Designing a minibinder for a bacterial RES domain-containing protein

Target sequence: MPHLQDYPEDIDCTWLGVDRTGAVAAFVTAGKGEIPTVLLADAAVDILQVETMLMDLPVVGDAVMHVTLPRPDDYLAMASRGVHVYDWTGHGYTRVATPATAIQYSALRDELQVMARLATFDSVDFRQCPSLSIGDLIEAIQSRF

Starting binder: MDEEVVRTFRIEASGNTFVVTVLKIRDPKTGEWKRAARVRREDDPEERIFAGGGIRVFRNADDVLVVRNEYSETRYN

Computed backbone of the complex, before any changes:
């Protein structure tokens, strides 16, 4: 098994997390955003494939943008599939799109469920949390594995 | 050579298979290593390298392969 993968600097990618209610969020890194170390060390899913895999989910409802961005279609495509969408701002993640109909993590395909559950925000409800960092994960930096 | 392959993966989009190679490329002016993506349709020897901030390579909701960074967006039919 190869050693820890390098952080994918300058490669904009998406990772998934779950809140205390079982809801799902996608975190878009912009090539610089924080990624929980556990997702880089032992991923059943290549983090660079996550957005592509999300597009296989069915649209489940409307989505709302909360900020003005140049290319909102990609964020809306994720949110209309039932996930909250956060985008890296340079010092934290800001919620940029929300689903009208949120899915539970059990609606994700198996590989994505594994990833999302490794990043569990035990004290967070994504509907009530416009800003997050990986420090808000209960064990994100302390790797329990 | 000032280029290292980090990983290679495939994305299926619009009836094509695309081979995506994530690279480390050393900037000769600063010595700094930066990421780039090389994208090639599997049945086409012609390839393109995309560099710059925030490179993103994915199949979008319309089944189109998209490559974008801060400055540009390329779509493959």

All structures and binding outcomes described here are computed predictions, not assay results.

1. What does F58K, in the binder's fifth strand, do?

Prediction: The mutant is a better predicted binder. Phe58 packed against the target's Glu51 and Asp74. Lys58 still packs on Glu51 and forms salt bridges with both, so a positive charge probably suits this acidic patch better than an aromatic ring. This mutant becomes the template, the design that receives further substitutions.

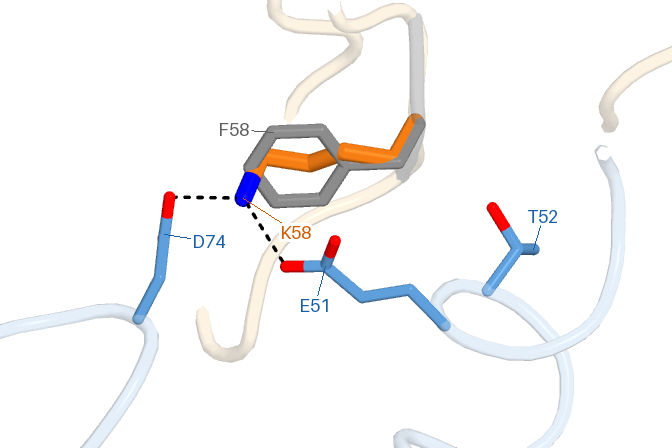
F58K near the target's Glu51, Thr52 and Asp74, with the old side chain gray, the new one orange and target residues blue. These views use one predicted model apiece and draw its polar contacts as dashes; the text goes by what most predictions agree on, which may be fewer bonds.

2. How does R56K, in the same strand, compare?

Prediction: It comes out about level with the template, which stays. Like the arginine, Lys56 makes salt bridges with the target's Asp12, Glu51 and Asp74, suggesting that either positive side chain serves.

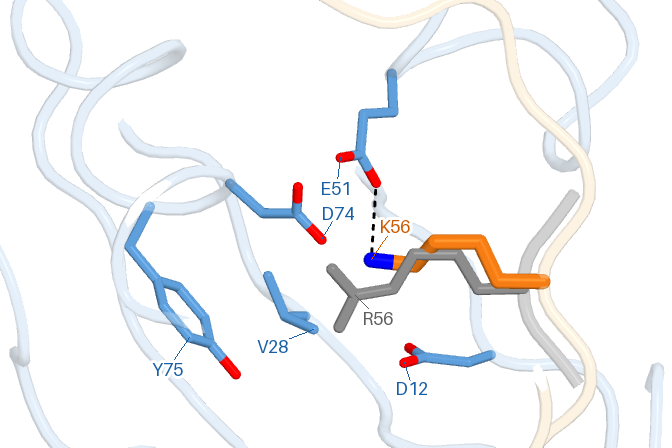
R56K with the target's Asp12, Glu51 and Asp74.

3. What follows from K34N/R35G/V57F/A61F?

Prediction: The mutant falls far behind in the prediction and cannot be placed reliably on the target. Binder Arg35 had hydrogen-bonded to the backbone of target Tyr7 and packed on Glu9, Asp10 and Ile11, while the other three positions only grazed the target. Glycine has no side chain for that job, but the two bulky phenylalanines could also be responsible.

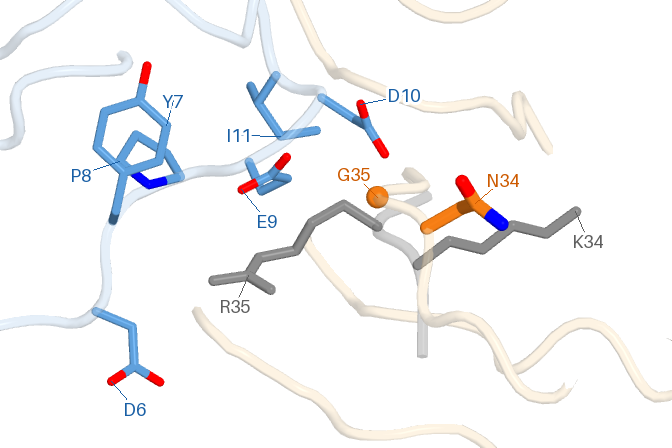
R35G and K34N laid onto the template's pose, beside target residues Asp6 to Ile11.

4. How does R56N/A61K/R68N/E73W fare?

Prediction: It is a much poorer predicted binder. The pose shifts, and neutral Asn56 and Asn68 offer hydrogen bonds where the arginines made salt bridges with the target's Asp12, Glu51, Asp73 and Asp74. Binder Trp73 packs on target Arg71 but cannot pair with its charge as glutamate did. The lost charge pairs plausibly outweigh Lys61's new packing on target Ala77.

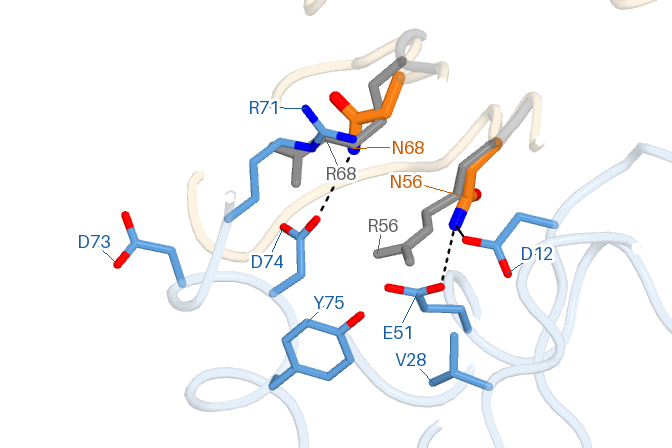
R56N and R68N with the target's Asp12, Glu51, Arg71, Asp73 and Asp74.

5. And A36L/I55V/K58E/E70R?

Prediction: This mutant comes out far behind in the prediction, with no dependable pose. Glu58 would put a negative charge where lysine paired with the target's Glu51 and Asp74, making repulsion a likely cause. Binder Ile55 also loses some of the side chain that packed on target Ile11, and the effects cannot be separated.

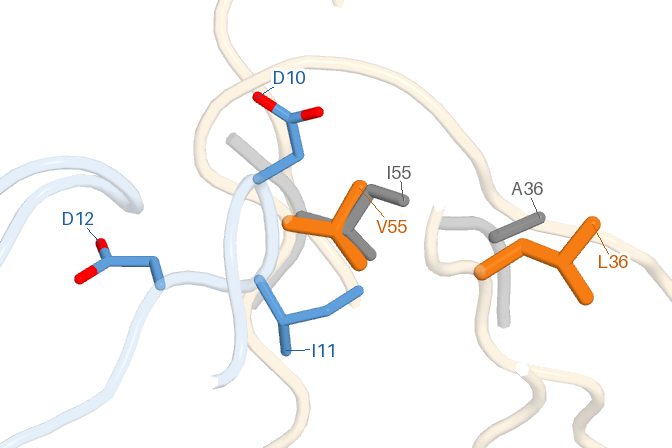
I55V and A36L near the target's Asp10, Ile11 and Asp12.

6. What about V6K, in the binder's first strand?

Prediction: Predicted binding is essentially unchanged, and the template is retained. Val6 had no lasting contact, whereas Lys6 forms a salt bridge with the target's Asp6. Such pairs can add little when water competes for both charges.

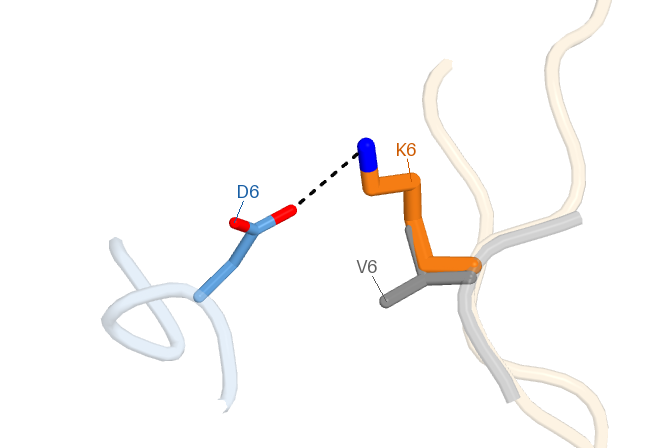
V6K beside the target's Asp6.

7. Where does K58L/R59F/R68K/N69Q land?

Prediction: It lands far behind the template in the prediction. Leu58 gives up the salt bridges to the target's Glu51 and Asp74, and Phe59 loses arginine's hold on Thr52 and Asp56. In the shifted pose, binder Lys68 pairs with Glu51, but the first strand loses contacts with target Asp46, Leu48 and Gln49. Hydrophobic side chains seem ill suited to the acidic surface facing the fifth strand.

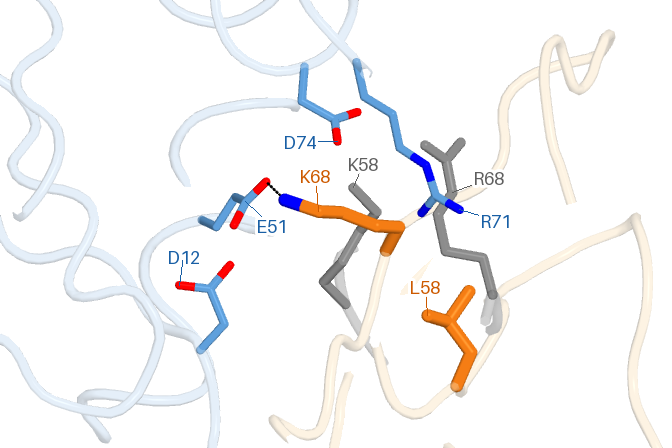
R68K and K58L with the target's Asp12, Glu51, Arg71 and Asp74, the old binder laid onto the new pose.

8. What is the effect of V6K/R7H/V22I/R35N, across the first three strands?

Prediction: The mutant comes out ahead in the prediction and becomes the template. Lys6 pairs with target Asp6, and His7 hydrogen-bonds to Asp46 in place of arginine's salt bridge. Ile22, a little larger than valine, reaches the target's Leu48 as well as Ile11, perhaps filling this hydrophobic patch better. Asn35 trades a hydrogen bond to the backbone of target Tyr7 for one to Asp10. V6K alone made little difference, so the gain probably involves the other substitutions, though none can be singled out.

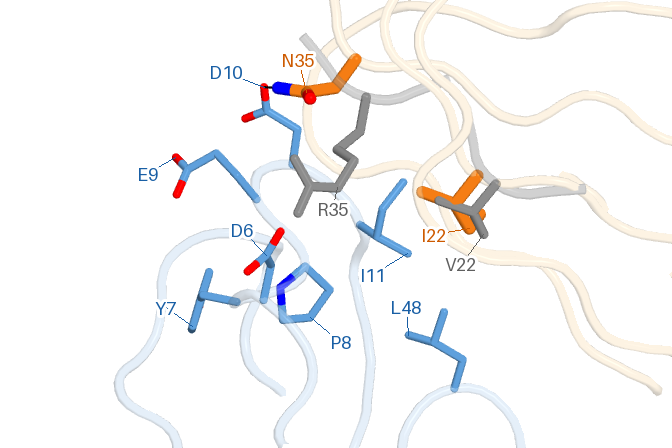
R35N and V22I with target residues Asp6 to Ile11 and Leu48.

9. What does N60M, in the fifth strand, bring?

Prediction: The result is a poorer predicted binder. Asn60 only brushed the target's Met55, and methionine adds faint contact with Asp73 and Asp74. Binder Arg56 and Arg68 even gain packing on Asp74, so the contacts do not explain the decline.

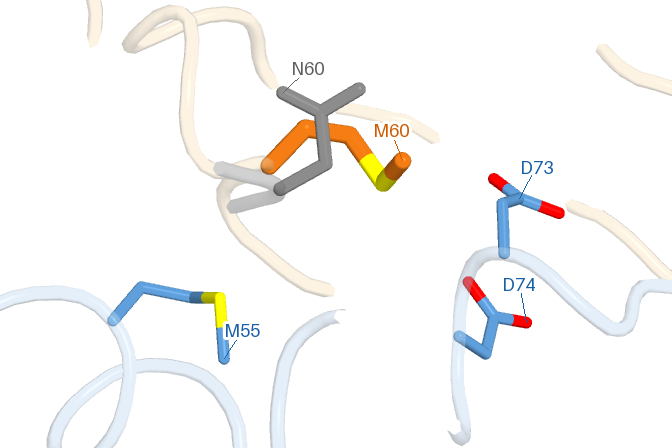
N60M near the target's Met55, Asp73 and Asp74.

10. What happens with G54R, in a binder loop?

Prediction: The mutant roughly ties with the template and is not adopted. Gly54 made a backbone hydrogen bond with target Asp10. Arg54 instead packs on Asp12 and Ala30 and bonds to Ala30's backbone, while binder Asn35 lets go of Asp10 and Ile22 of Leu48. Gains and losses appear to cancel.

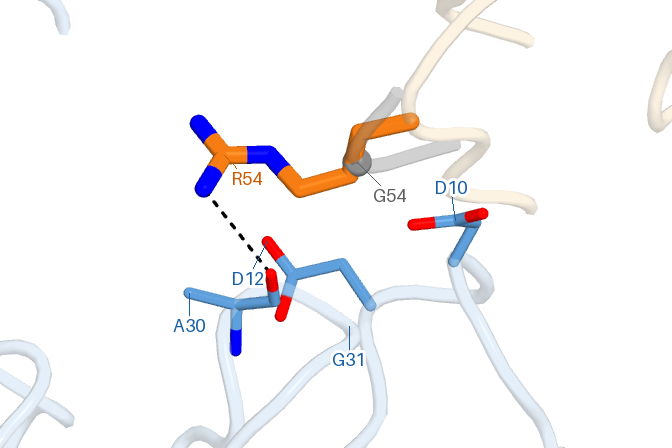
G54R with the target's Asp10, Asp12, Ala30 and Gly31.

11. How does F9Q/I22F/I55L/R68I compare?

Prediction: It is a far poorer predicted binder. The pose moves, although Phe22 and Leu55 preserve their predecessors' contacts. Polar Gln9 hardly reaches the target's Leu48 and Gln49, where the phenylalanine ring rested, and Ile68 cannot form salt bridges with Asp73 and Asp74. Either loss could contribute.

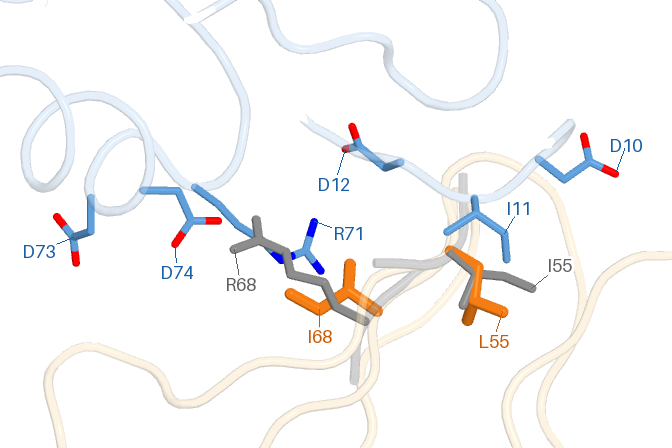
I55L and R68I with the target's Asp10 to Asp12, Arg71, Asp73 and Asp74.

12. And N35S, in the third strand?

Prediction: Predicted binding stays about the same, so Asn35 remains. Serine gives up the packing on target Glu9 and Asp10 and the hydrogen bond to Asp10, but bonds to Glu9's backbone. This position seems to accept different polar side chains.

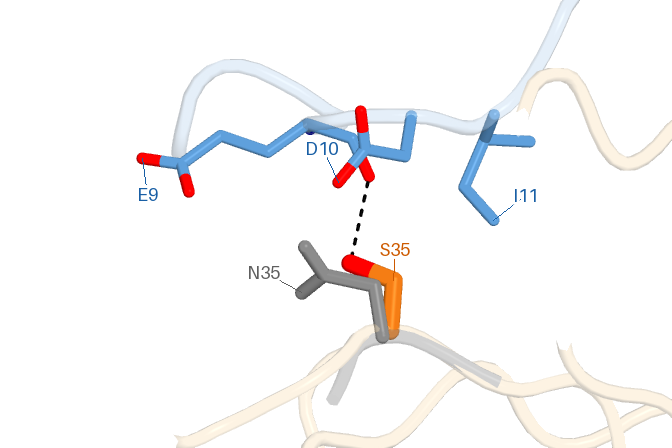
N35S beside the target's Glu9, Asp10 and Ile11.

13. What comes of R10N/G53E/R59T/S72W?

Prediction: The mutant trails by a wide margin in the prediction. Thr59 still touches target Thr52 but loses arginine's salt bridge with Asp56, and Glu53 brings a negative charge close to target Asp10. Both plausibly hurt, despite a backbone hydrogen bond from binder Asn10 to target Gln49.

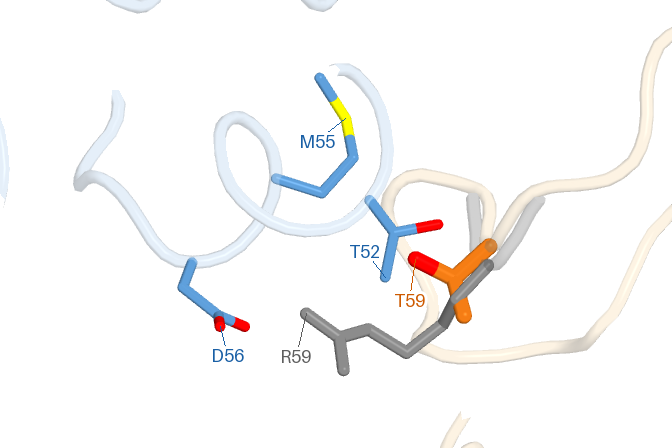
R59T with the target's Thr52, Met55 and Asp56.

14. How does K6R/H7N/I11E/I22L perform?

Prediction: It is a much poorer predicted binder, and its placement is uncertain. The substitutions alter the binder residues that met target Asp6, Asp46, Ile11 and Leu48. The binder's own Ile11 only skimmed target Gln49 and Thr52, but glutamate there might disturb the fold or repel the acidic surface. The contacts cannot identify the cause.

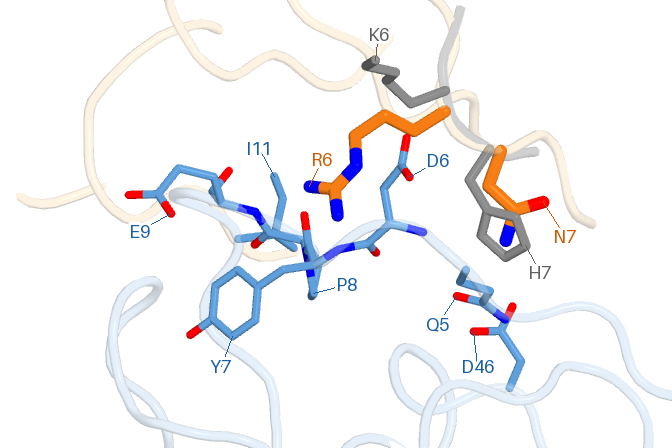
H7N and K6R laid onto the template's pose, near the target's Gln5, Asp6 and Asp46.

15. What does E12H, in the first strand, change?

Prediction: The mutant is on a par with the template in the prediction and is set aside. Neither Glu12 nor His12 of the binder keeps a contact with the target, which probably explains the indifference.

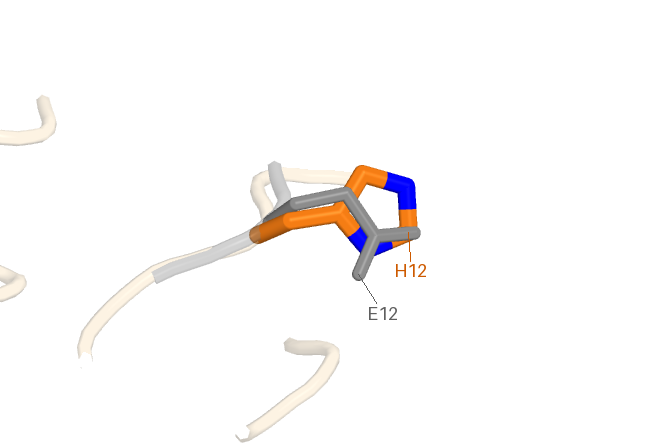
E12H, with no target residue close enough to be drawn.

16. What about N60I?

Prediction: It comes out far behind in the prediction. Isoleucine, like asparagine, just grazes the target's Met55, so the contacts offer no explanation. Since methionine also fell behind, binder Asn60 may support a local shape that hydrophobic replacements do not.

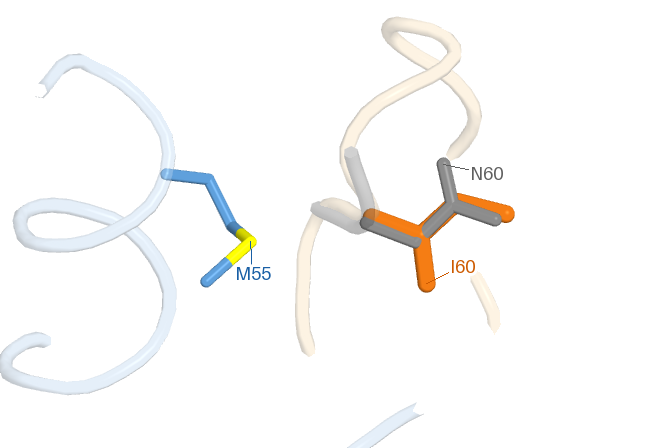
N60I near the target's Met55.

17. Where does K6H/I22P/K58R/S72Q stand?

Prediction: It is a far poorer predicted binder. Arg58 keeps the salt bridges with target Glu51 and Asp74, while His6 only hydrogen-bonds to Asp6. Pro22 retains target Leu48 but loses Ile11. Proline lacks the backbone NH used in strand pairing, so it is a reasonable, though unproven, suspect.

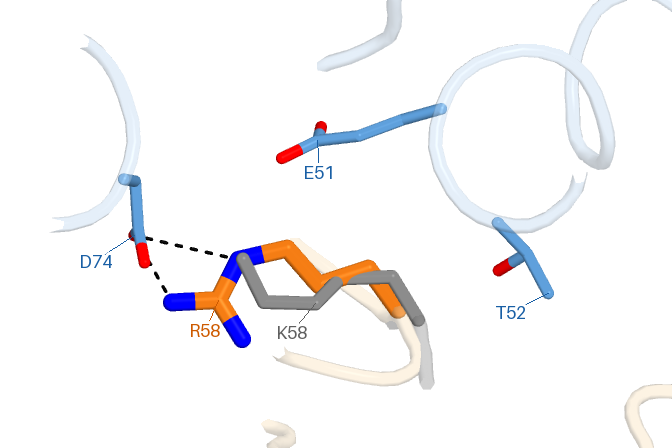
K58R with the target's Glu51, Thr52 and Asp74.

18. What does I11V/G52N/R68I/N69D do?

Prediction: The mutant falls far behind in the prediction, and no trustworthy pose emerges. Ile68 removes the charge that paired with target Asp73 and Asp74, and Asp69 adds a negative charge next door. Binder positions 11, 52 and 69 had only slight contacts, so the lost arginine is a plausible cause, though it was never replaced alone.

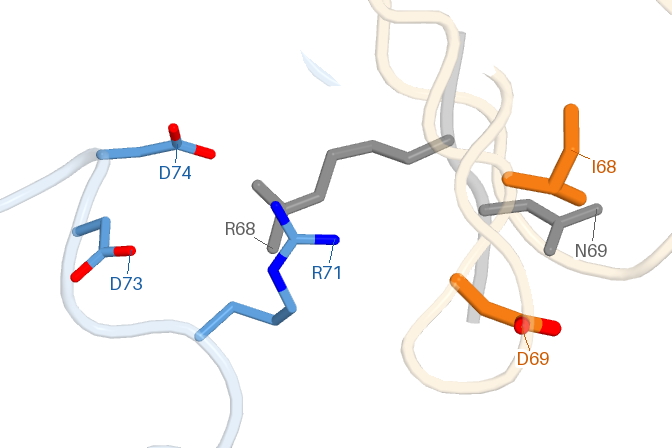
R68I and N69D with the target's Arg71, Asp73 and Asp74.

The best design is mutant 8, carrying V6K/R7H/V22I/R35N/F58K. It is a far better predicted binder than the starting design, and its interface is modelled with confidence.

Final binder: MDEEVKHTFRIEASGNTFVVTILKIRDPKTGEWKNAARVRREDDPEERIFAGGGIRVKRNADDVLVVRNEYSETRYN

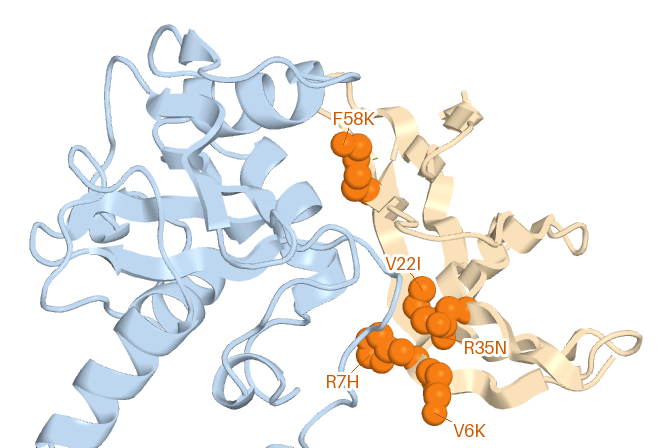
The final complex, with the target pale blue, the binder pale orange and side chains that differ from the start as orange spheres.

The predictions favor positive side chains against this target's acidic surface. Binder position 56, as arginine or lysine, meets target Asp12, Glu51 and Asp74, and Lys58, the only improvement isolated by a single substitution, meets Glu51 and Asp74. Binder Arg59 and Arg68 extend this pairing to target Asp56, Asp73 and Asp74, although the evidence for them comes from combined substitutions.

The favored design also sets hydrophobic Phe9, Ile22 and Ile55 against the target's Leu48 and Ile11, and uses the backbone of binder residues 54 and 55 to hydrogen-bond with target Asp10 and Asp12. Polar His7 faces target Asp46, and asparagine or serine at binder position 35 suits the Glu9 and Asp10 loop.

The predictions argue against replacing binder Asn60 with methionine or isoleucine. More tentatively, they discourage removing the positive charges at 56, 58, 59 and 68, adding negative charge near the target's acidic residues, and putting proline in the second strand.